The target is the LPS-assembly lipoprotein of Actibacterium pelagium.

Target sequence: MGLAALPLAGCGYQPAHGTRGAASAALGNIRIQDPTDEAAFELVEQLERRLSGEGNPTHELRYTISTNRRRLAVTEEEITTGYNLNGRVDFQIVDLRDQSIATQGSVSNFSTYSATANTVAARASERDARRRLMVMLADDLTARLIATAGTWAT

Starting nanobody, numbered sequentially rather than by an antibody scheme: QVQLVESGGGLVQPGGSLRLSCAASGFTVSTYTMAWFRQAPGKEREGVSWLSAPGSFTTYVDSVKDRFTISRHNANNTVYLQMNMLKPEDTAIYYCAAKRPRDGPFTKDTADYWGQGTQVTVSS

Co-folded model of the target and the binder:
């Protein structure tokens, strides 16, 4: 009689399981705002992989992307050795049944890249950092929508 | 401390236009989500239009889409509702509302601040 039952549910800490069906349905029925620039195309591509939807959507995700590049470090000779690329996505979820705001907020992240005197390599490093930043912002946004779905996905 | 004061209501014939103003004090309109609600006689107060912060998104209920325009004017800390092609069913008390930027919906039950309202009557 050594097989103990799994009383892992004894704490009552499964509210995510109690709302998983509604949250999962809403997350699968989000229409994402059409992108109009390179950053938005990358963000939307990543979001669509995470928020797959088929049929008629019940919600729309709207967003605005802001980025800002700043020097991260400078040598004693005033040579920049790295950059910090900061990004923010402001978002809104609209319930398409009545056009009300289901939720809204923002997520922020950053990526870094090394400075170089080679202009071609510098542009390649910046493009890579911008792509990595959009991937991270998409992850952050998806996590936020999942974490708050019990509030907005009804 | 926080105050929202609506103005610009009145009597107008069908097809007419009005511009409502909501002058805010005690906070900056660009940092809060601002909204217009309305309450028709015998009905519950309902949302009409929202202007979000962050992101400056505008949202309209279907019944007013393409006829109403929400905007803000930061220099005078005022939010506007331009109402065109007014119909008798637009008759209501219109309320300005504000909500601090946080996750969740902006409904009549989650608004942080309200104005006292301005009457709009659309009648021949």
């Amino acid at each position: 009689m050594g097989l103990a039952a799994l009383p892992l549910a004894g704490c009552g800490y499964q509210p995510a399981h109690g709302t998983r069906g509604a949250a999962s349905a809403a997350l699968g029925n989000i229409r994402i705002q059409d992108p109009t620039d390179e950053a938005a195309f990358e963000l939307v591509e990543q979001l669509e992989r995470r928020l797959s939807g088929e049929g008629n959507p019940t919600h729309e995700l709207r967003y605005t992307i802001s980025t800002n590049r700043r020097r991260l470090a400078v040598t004693e000779e005033e040579i920049t050795t790295g950059y910090n690329l900061n990004g923010r996505v402001d978002f809104q979820i609209v319930d398409l049944r009545d056009q009300s705001i289901a939720t809204q907020g923002s997520v922020s992240n950053f990526s870094t890249y090394s400075a170089t005197a080679n202009t071609v390599a510098a542009r390649a490093s910046e493009r890579d950092a911008r792509r990595r930043l959009m991937v991270m912002l998409a992850d952050d946004l998806t996590a936020r929508l999942i974490a708050t779905a019990g509030t907005w996905a009804t | 401390q926080v105050q929202l004061v609506e103005s610009g209501g009145g009597l107008v014939q069908p097809g007419g236009s009005l511009r409502l103003s909501c002058a805010a004090s005690g906070f900056t309109v660009s940092t809060y989500t601002m909204a217009w609600f309305r309450q028709a006689p015998g009905k519950e107060r309902e949302g009409v239009s929202w202007l979000s912060a962050p992101g400056s998104f505008t949202t309209y209920v279907d019944s007013v889409k393409d006829r109403f325009t929400i905007s803000r004017h930061n220099a005078n800390n005022t939010v506007y509702l331009q109402m065109n092609m007014l119909k008798p069913e637009d008759t209501a008390i219109y309320y300005c509302a504000a909500k601090r930027p946080r996750d969740g919906p902006f409904t009549k039950d989650t608004a942080d601040y309200w104005g006292q309202g301005t009457q709009v009557t659309v009648s021949s």

All structures and binding effects here are predictions from computer-modelled interfaces, not measurements.

## Trial 1: positions 33 and 104

As long as T33→Q + G104→L is included, the binder is predicted to underperform the starting design. Originally, T33 in CDR1 hydrogen-bonds to target Q104, and the backbone of G104 in CDR3 bonds to target T103. Larger residues might disturb either bond, but the variant can't be placed reliably enough to tell.

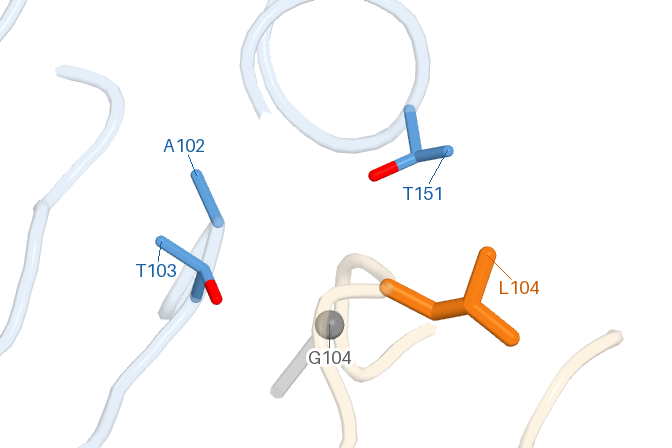
G104→L near target A102, T103 and T151, with the old residue in gray, the new one in orange and the target's in blue. Throughout, dashed lines are the polar contacts of just the one model drawn; the discussion ignores those that don't recur across predictions.

## Trial 2: positions 57 and 103

If F57→Y + D103→Q is introduced, binding is expected to weaken. F57 in CDR2 lies against target strand residues R62, Y63, D90, F91 and Q92, while D103 in CDR3 forms a salt bridge with target R144. No trustworthy pose emerges. Glutamine can't keep that charge pairing, though tyrosine's extra hydroxyl could also be responsible.

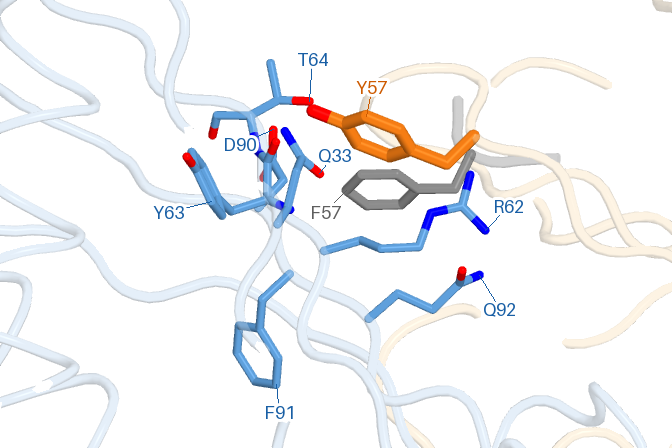
F57→Y overlaid on the earlier pose, near target R62, Y63, D90, F91 and Q92.

## Trial 3: positions 57 and 59

Carrying F57→W + T59→I, the binder forms a weaker predicted interaction than the starting design. T59 in CDR2 hydrogen-bonds to target R62 and Q92, which an isoleucine side chain can't do, and tryptophan may be too bulky for the spot F57 occupies. Both are inferences, since the variant's placement is uncertain.

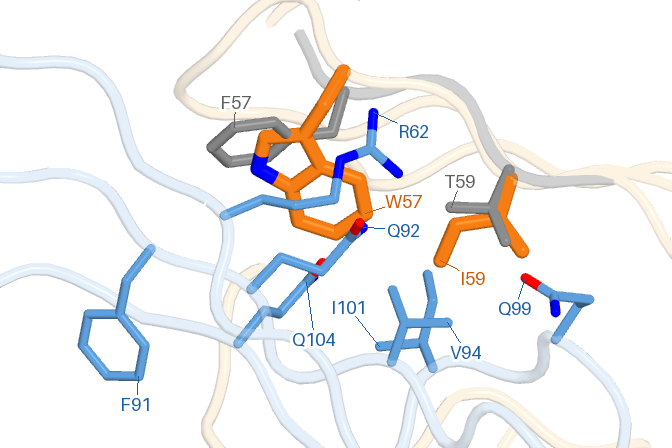
F57→W + T59→I overlaid on the earlier pose, near target R62, F91, Q92 and V94.

## Trial 4: positions 52 and 105

In the S52→D + P105→M variant, predicted recognition of the target is poorer. S52 in CDR2 only grazes target Q92 and Q104, and P105 in CDR3 only brushes target I101, A102 and T151. With so little to lose and no dependable new pose, the contacts don't explain the drop.

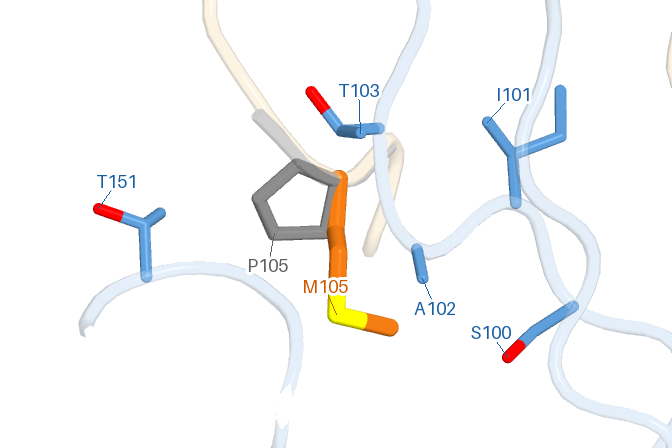
P105→M overlaid on the earlier pose, near target I101, A102 and T151.

## Trial 5: positions 57 and 59

F57→D + T59→A versus the best design so far, still the starting one: weaker, by prediction. The new geometry is unresolved, but the pair removes both the aromatic ring on the target's strands and the hydroxyl beside target R62 and Q92. Aspartate might also be repelled by target D90.

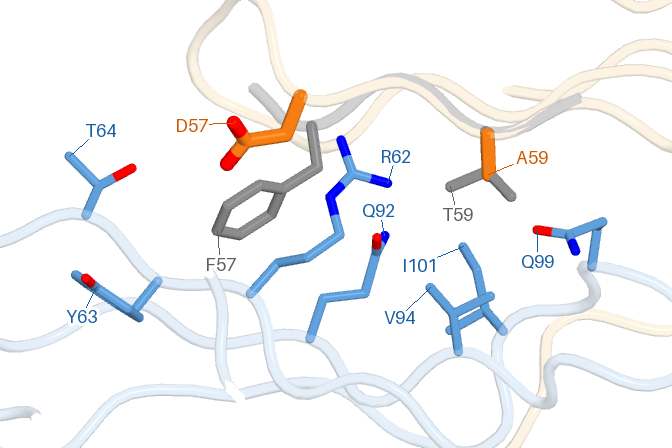
F57→D + T59→A overlaid on the earlier pose, near target R62, Y63, Q92 and V94.

## Trial 6: positions 54 and 59

Basically, P54→F + T59→I pushes predicted binding downward. P54 rests against target D90 and may help shape CDR2, while T59 again gives up its hydrogen-bonding hydroxyl. There is no convincing pose, and although isoleucine at 59 has now lost twice, each time another edit could be to blame.

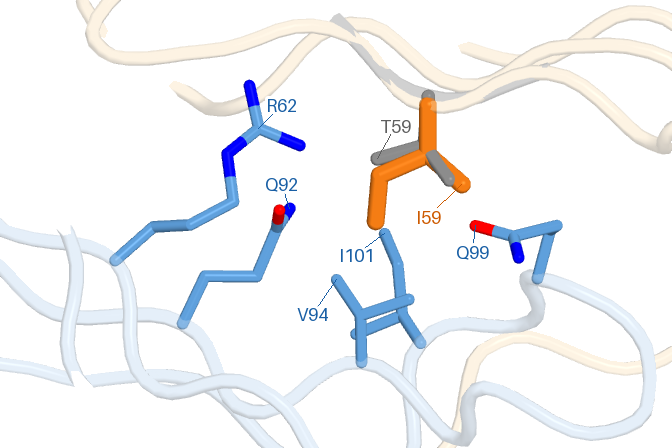
T59→I overlaid on the earlier pose, near target R62, Q92, V94 and Q99.

## Trial 7: positions 53 and 103

With A53→G + D103→G included, the binder is expected to trail the starting design. A53 in CDR2 hardly reaches target Q104, whereas D103 supplies the salt bridge to target R144. Losing that charge and loosening two loops with glycine are both plausible costs, though no reliable structure supports either.

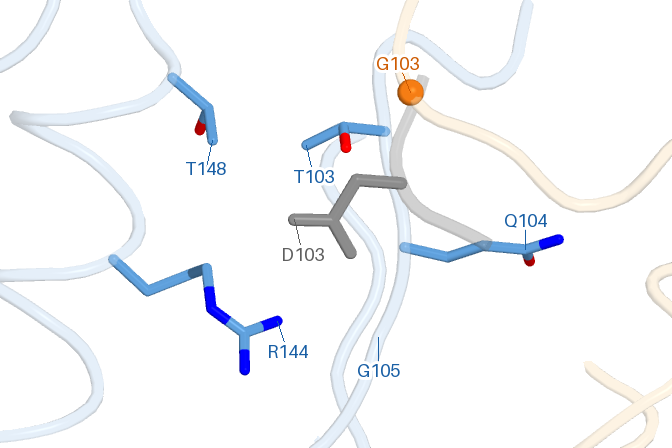
D103→G near target T103, R144 and T148.

## Trial 8: positions 104 and 105

If G104→I + P105→K goes into the binder, predicted binding improves, and both edits carry forward. Where proline made only glancing contact, K105 forms salt bridges with target D95 and D98 and packs against target S100 and A102. It also bonds backbone to backbone with A102, plausibly because lysine has the amide hydrogen that proline lacks. These gains seem to outweigh the nearby positive charge of target R97.

I104 merely skims target I101, A102, T151 and W152, so lysine looks like the larger contributor, but neither edit is tested alone. Elsewhere, binder W50 picks up target Q99, and binder S52 and P54 settle against target Q104.

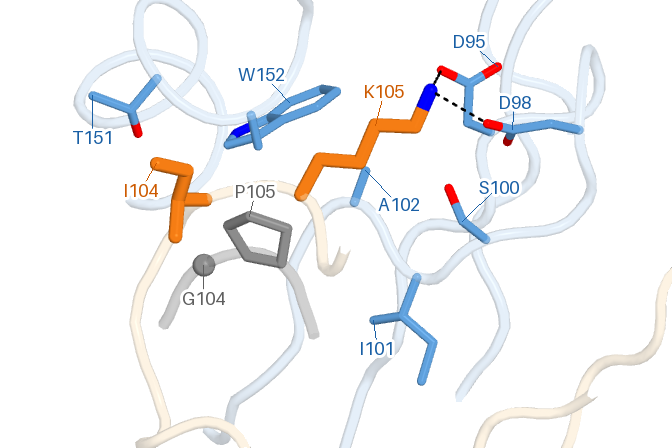
G104→I + P105→K near target D95, D98, A102, T151 and W152.

## Trial 9: positions 55 and 59

Carrying G55→D + T59→N, the binder has a far weaker modelled interaction than the best design so far. In that design, T59 sits against target V94 and bonds to the backbone of target Q99. N59 keeps the V94 contact but bonds to target R62 and Q92 instead.

D55, like the glycine before it, lightly touches target D90, so repulsion between the acids is a possible cost. Binder V61 gains contact with target Q99, but binder S52 and P54 lose their packing around target Q104.

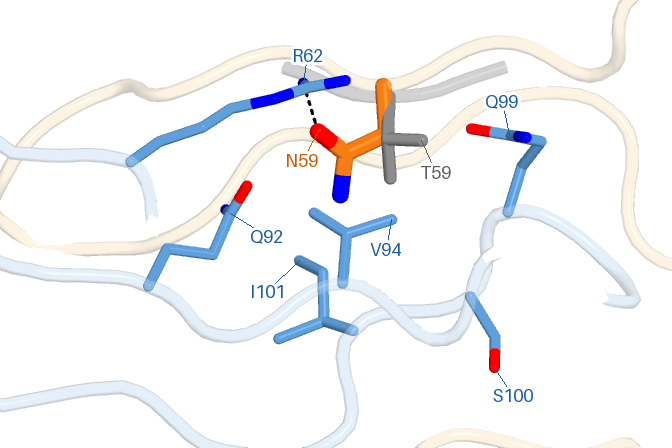
T59→N near target R62, Q92, V94 and Q99.

## Trial 10: positions 50 and 57

In the W50→Q + F57→S variant, computed recognition is far poorer than in the best design so far. W50 in CDR2 covers target Q99, S100 and I101, and F57 still covers the patch around target R62 and Q92. Replacing both rings with smaller polar groups presumably removes packing that this version of the binder relies on, and no credible pose is found.

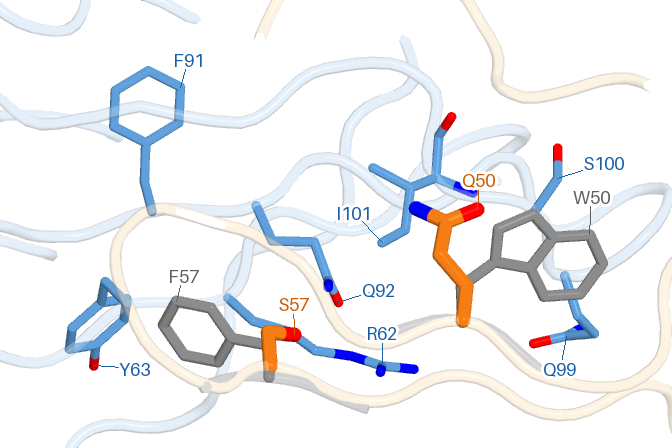
W50→Q + F57→S overlaid on the earlier pose, near target R62, Q92, S100 and I101.

## Trial 11: positions 53 and 59

A53→Q + T59→L against the best design so far: predicted to be far weaker. The backbone of A53 now bonds to target Q104, where a long side chain might crowd the fit. Leucine could suit target V94 but has no hydroxyl to offer the backbone of target Q99. The variant's pose is too uncertain to check either idea.

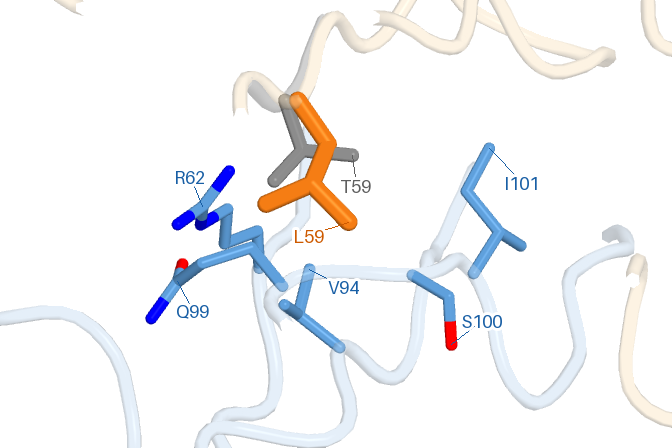
T59→L overlaid on the earlier pose, near target R62, V94 and Q99.

## Trial 12: positions 33 and 55

Basically, T33→I + G55→P moves predicted binding upward, making this the best design so far. I33 trades a hydrogen bond to target Q104 for packing against both Q104 and the hydrophobic target I101. P55 rests on target D90, which glycine scarcely reached, and may stiffen CDR2. Together they come out ahead even though binder S52 and P54 lose their packing around target Q104, so that same loss probably doesn't explain trial 9 by itself.

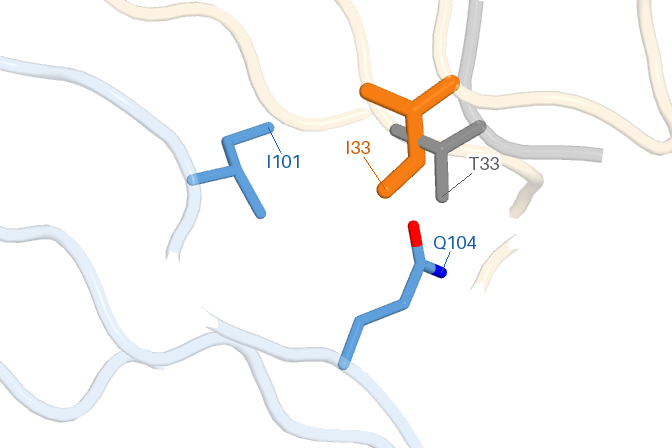
T33→I near target I101 and Q104.

## Trial 13: positions 52 and 103

As long as S52→D + D103→I is present, the binder is predicted to fall far short of the best design so far. By now D103 hydrogen-bonds to target T103, packs against target T148 and makes a backbone bond with target T151, a polar setting that probably suits isoleucine poorly. Aspartate at 52 may also put an unpaired charge near target I101. Without a settled pose, the cause stays open.

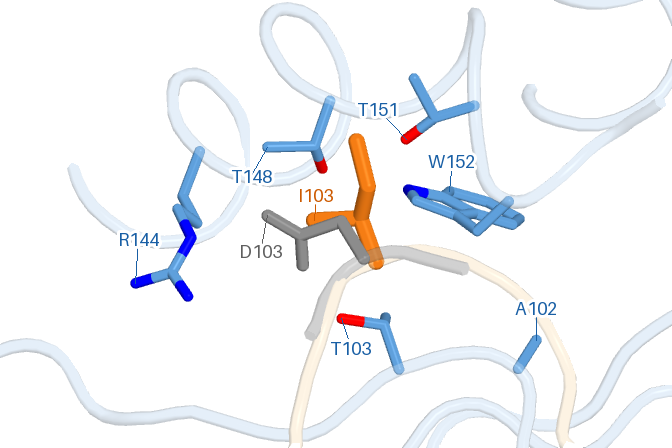
D103→I overlaid on the earlier pose, near target T103, R144, T148 and T151.

## Trial 14: positions 51 and 55

If L51→M + P55→V is introduced, predicted binding stays about the same, and the edits aren't kept. Either residue at binder position 51 only brushes target I101, and valine sits against target D90 much as proline does. Binder F57 adds packing with target T64, D90 and F91, but with no evident net benefit.

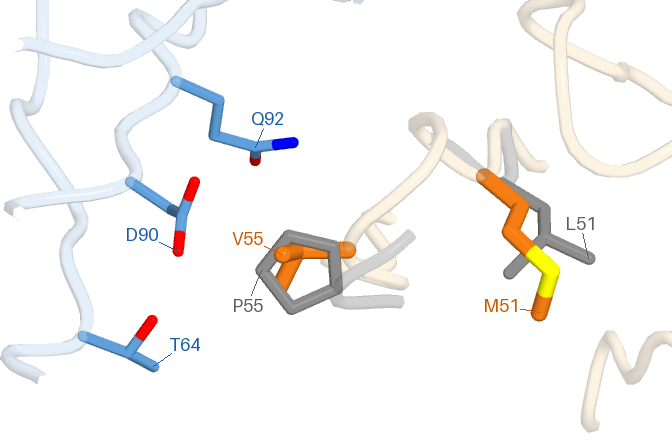
L51→M + P55→V, shown with target T64, D90 and Q92.

## Trial 15: positions 50 and 57

Carrying W50→Q + F57→S, the binder forms a stronger predicted interaction than the best design so far, and both edits stay. Q50 gives up target Q99 but still packs against target S100 and I101, adding a hydrogen bond to the I101 backbone. F57 has by now shifted onto target R62, Q92 and V94; S57 stays against Q92 and hydrogen-bonds to R62.

This very pair loses heavily in trial 10, and the only sequence difference is T33→I + G55→P. A reasonable inference is that I33 and P55 supply enough packing and rigidity for hydrogen bonds to replace aromatic bulk.

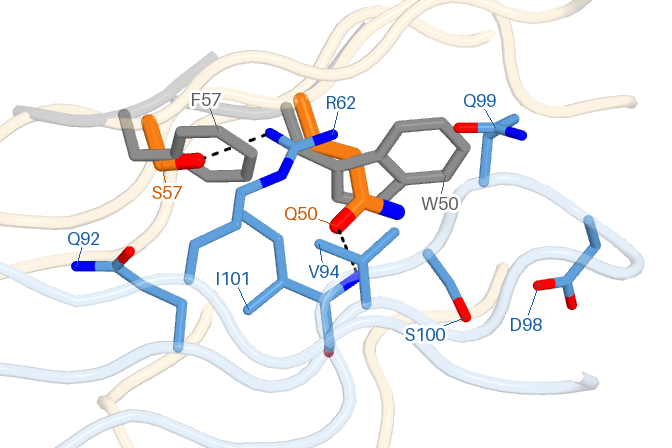
W50→Q + F57→S near target R62, Q92, S100 and I101.

## What the predictions favor

The best design overall combines T33→I + W50→Q + G55→P + F57→S + G104→I + P105→K. Its interface is modelled with confidence, and it is predicted to bind far better than the start.

Final sequence: QVQLVESGGGLVQPGGSLRLSCAASGFTVSTYIMAWFRQAPGKEREGVSQLSAPPSSTTYVDSVKDRFTISRHNANNTVYLQMNMLKPEDTAIYYCAAKRPRDIKFTKDTADYWGQGTQVTVSS

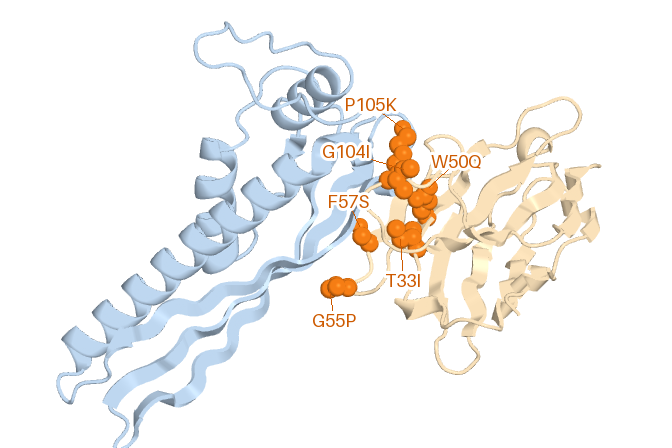
The final complex, with the target in pale blue, the binder in pale orange and the changed side chains as orange spheres.

In CDR3, the predictions favor a positive side chain at 105 facing target D95 and D98, with the backbone of binder I104 and F106 pairing with target A102 and I101. They also favor keeping aspartate at 103, beside target T103 and the nearby helix.

In CDR1 and CDR2, they favor a hydrophobic residue at 33 against target I101, a compact nonpolar one at 55 against target D90, and threonine at 59 by target V94 and Q99. Polar Q50 and S57 are preferred once I33 and P55 are in place; without that pair, the aromatics do better.

The changes to avoid are aspartate at binder positions 52, 55 or 57, and replacing A53, T59 or D103. Each appears only in variants predicted to be worse, though always alongside another edit, so treat these as cautions rather than isolated effects.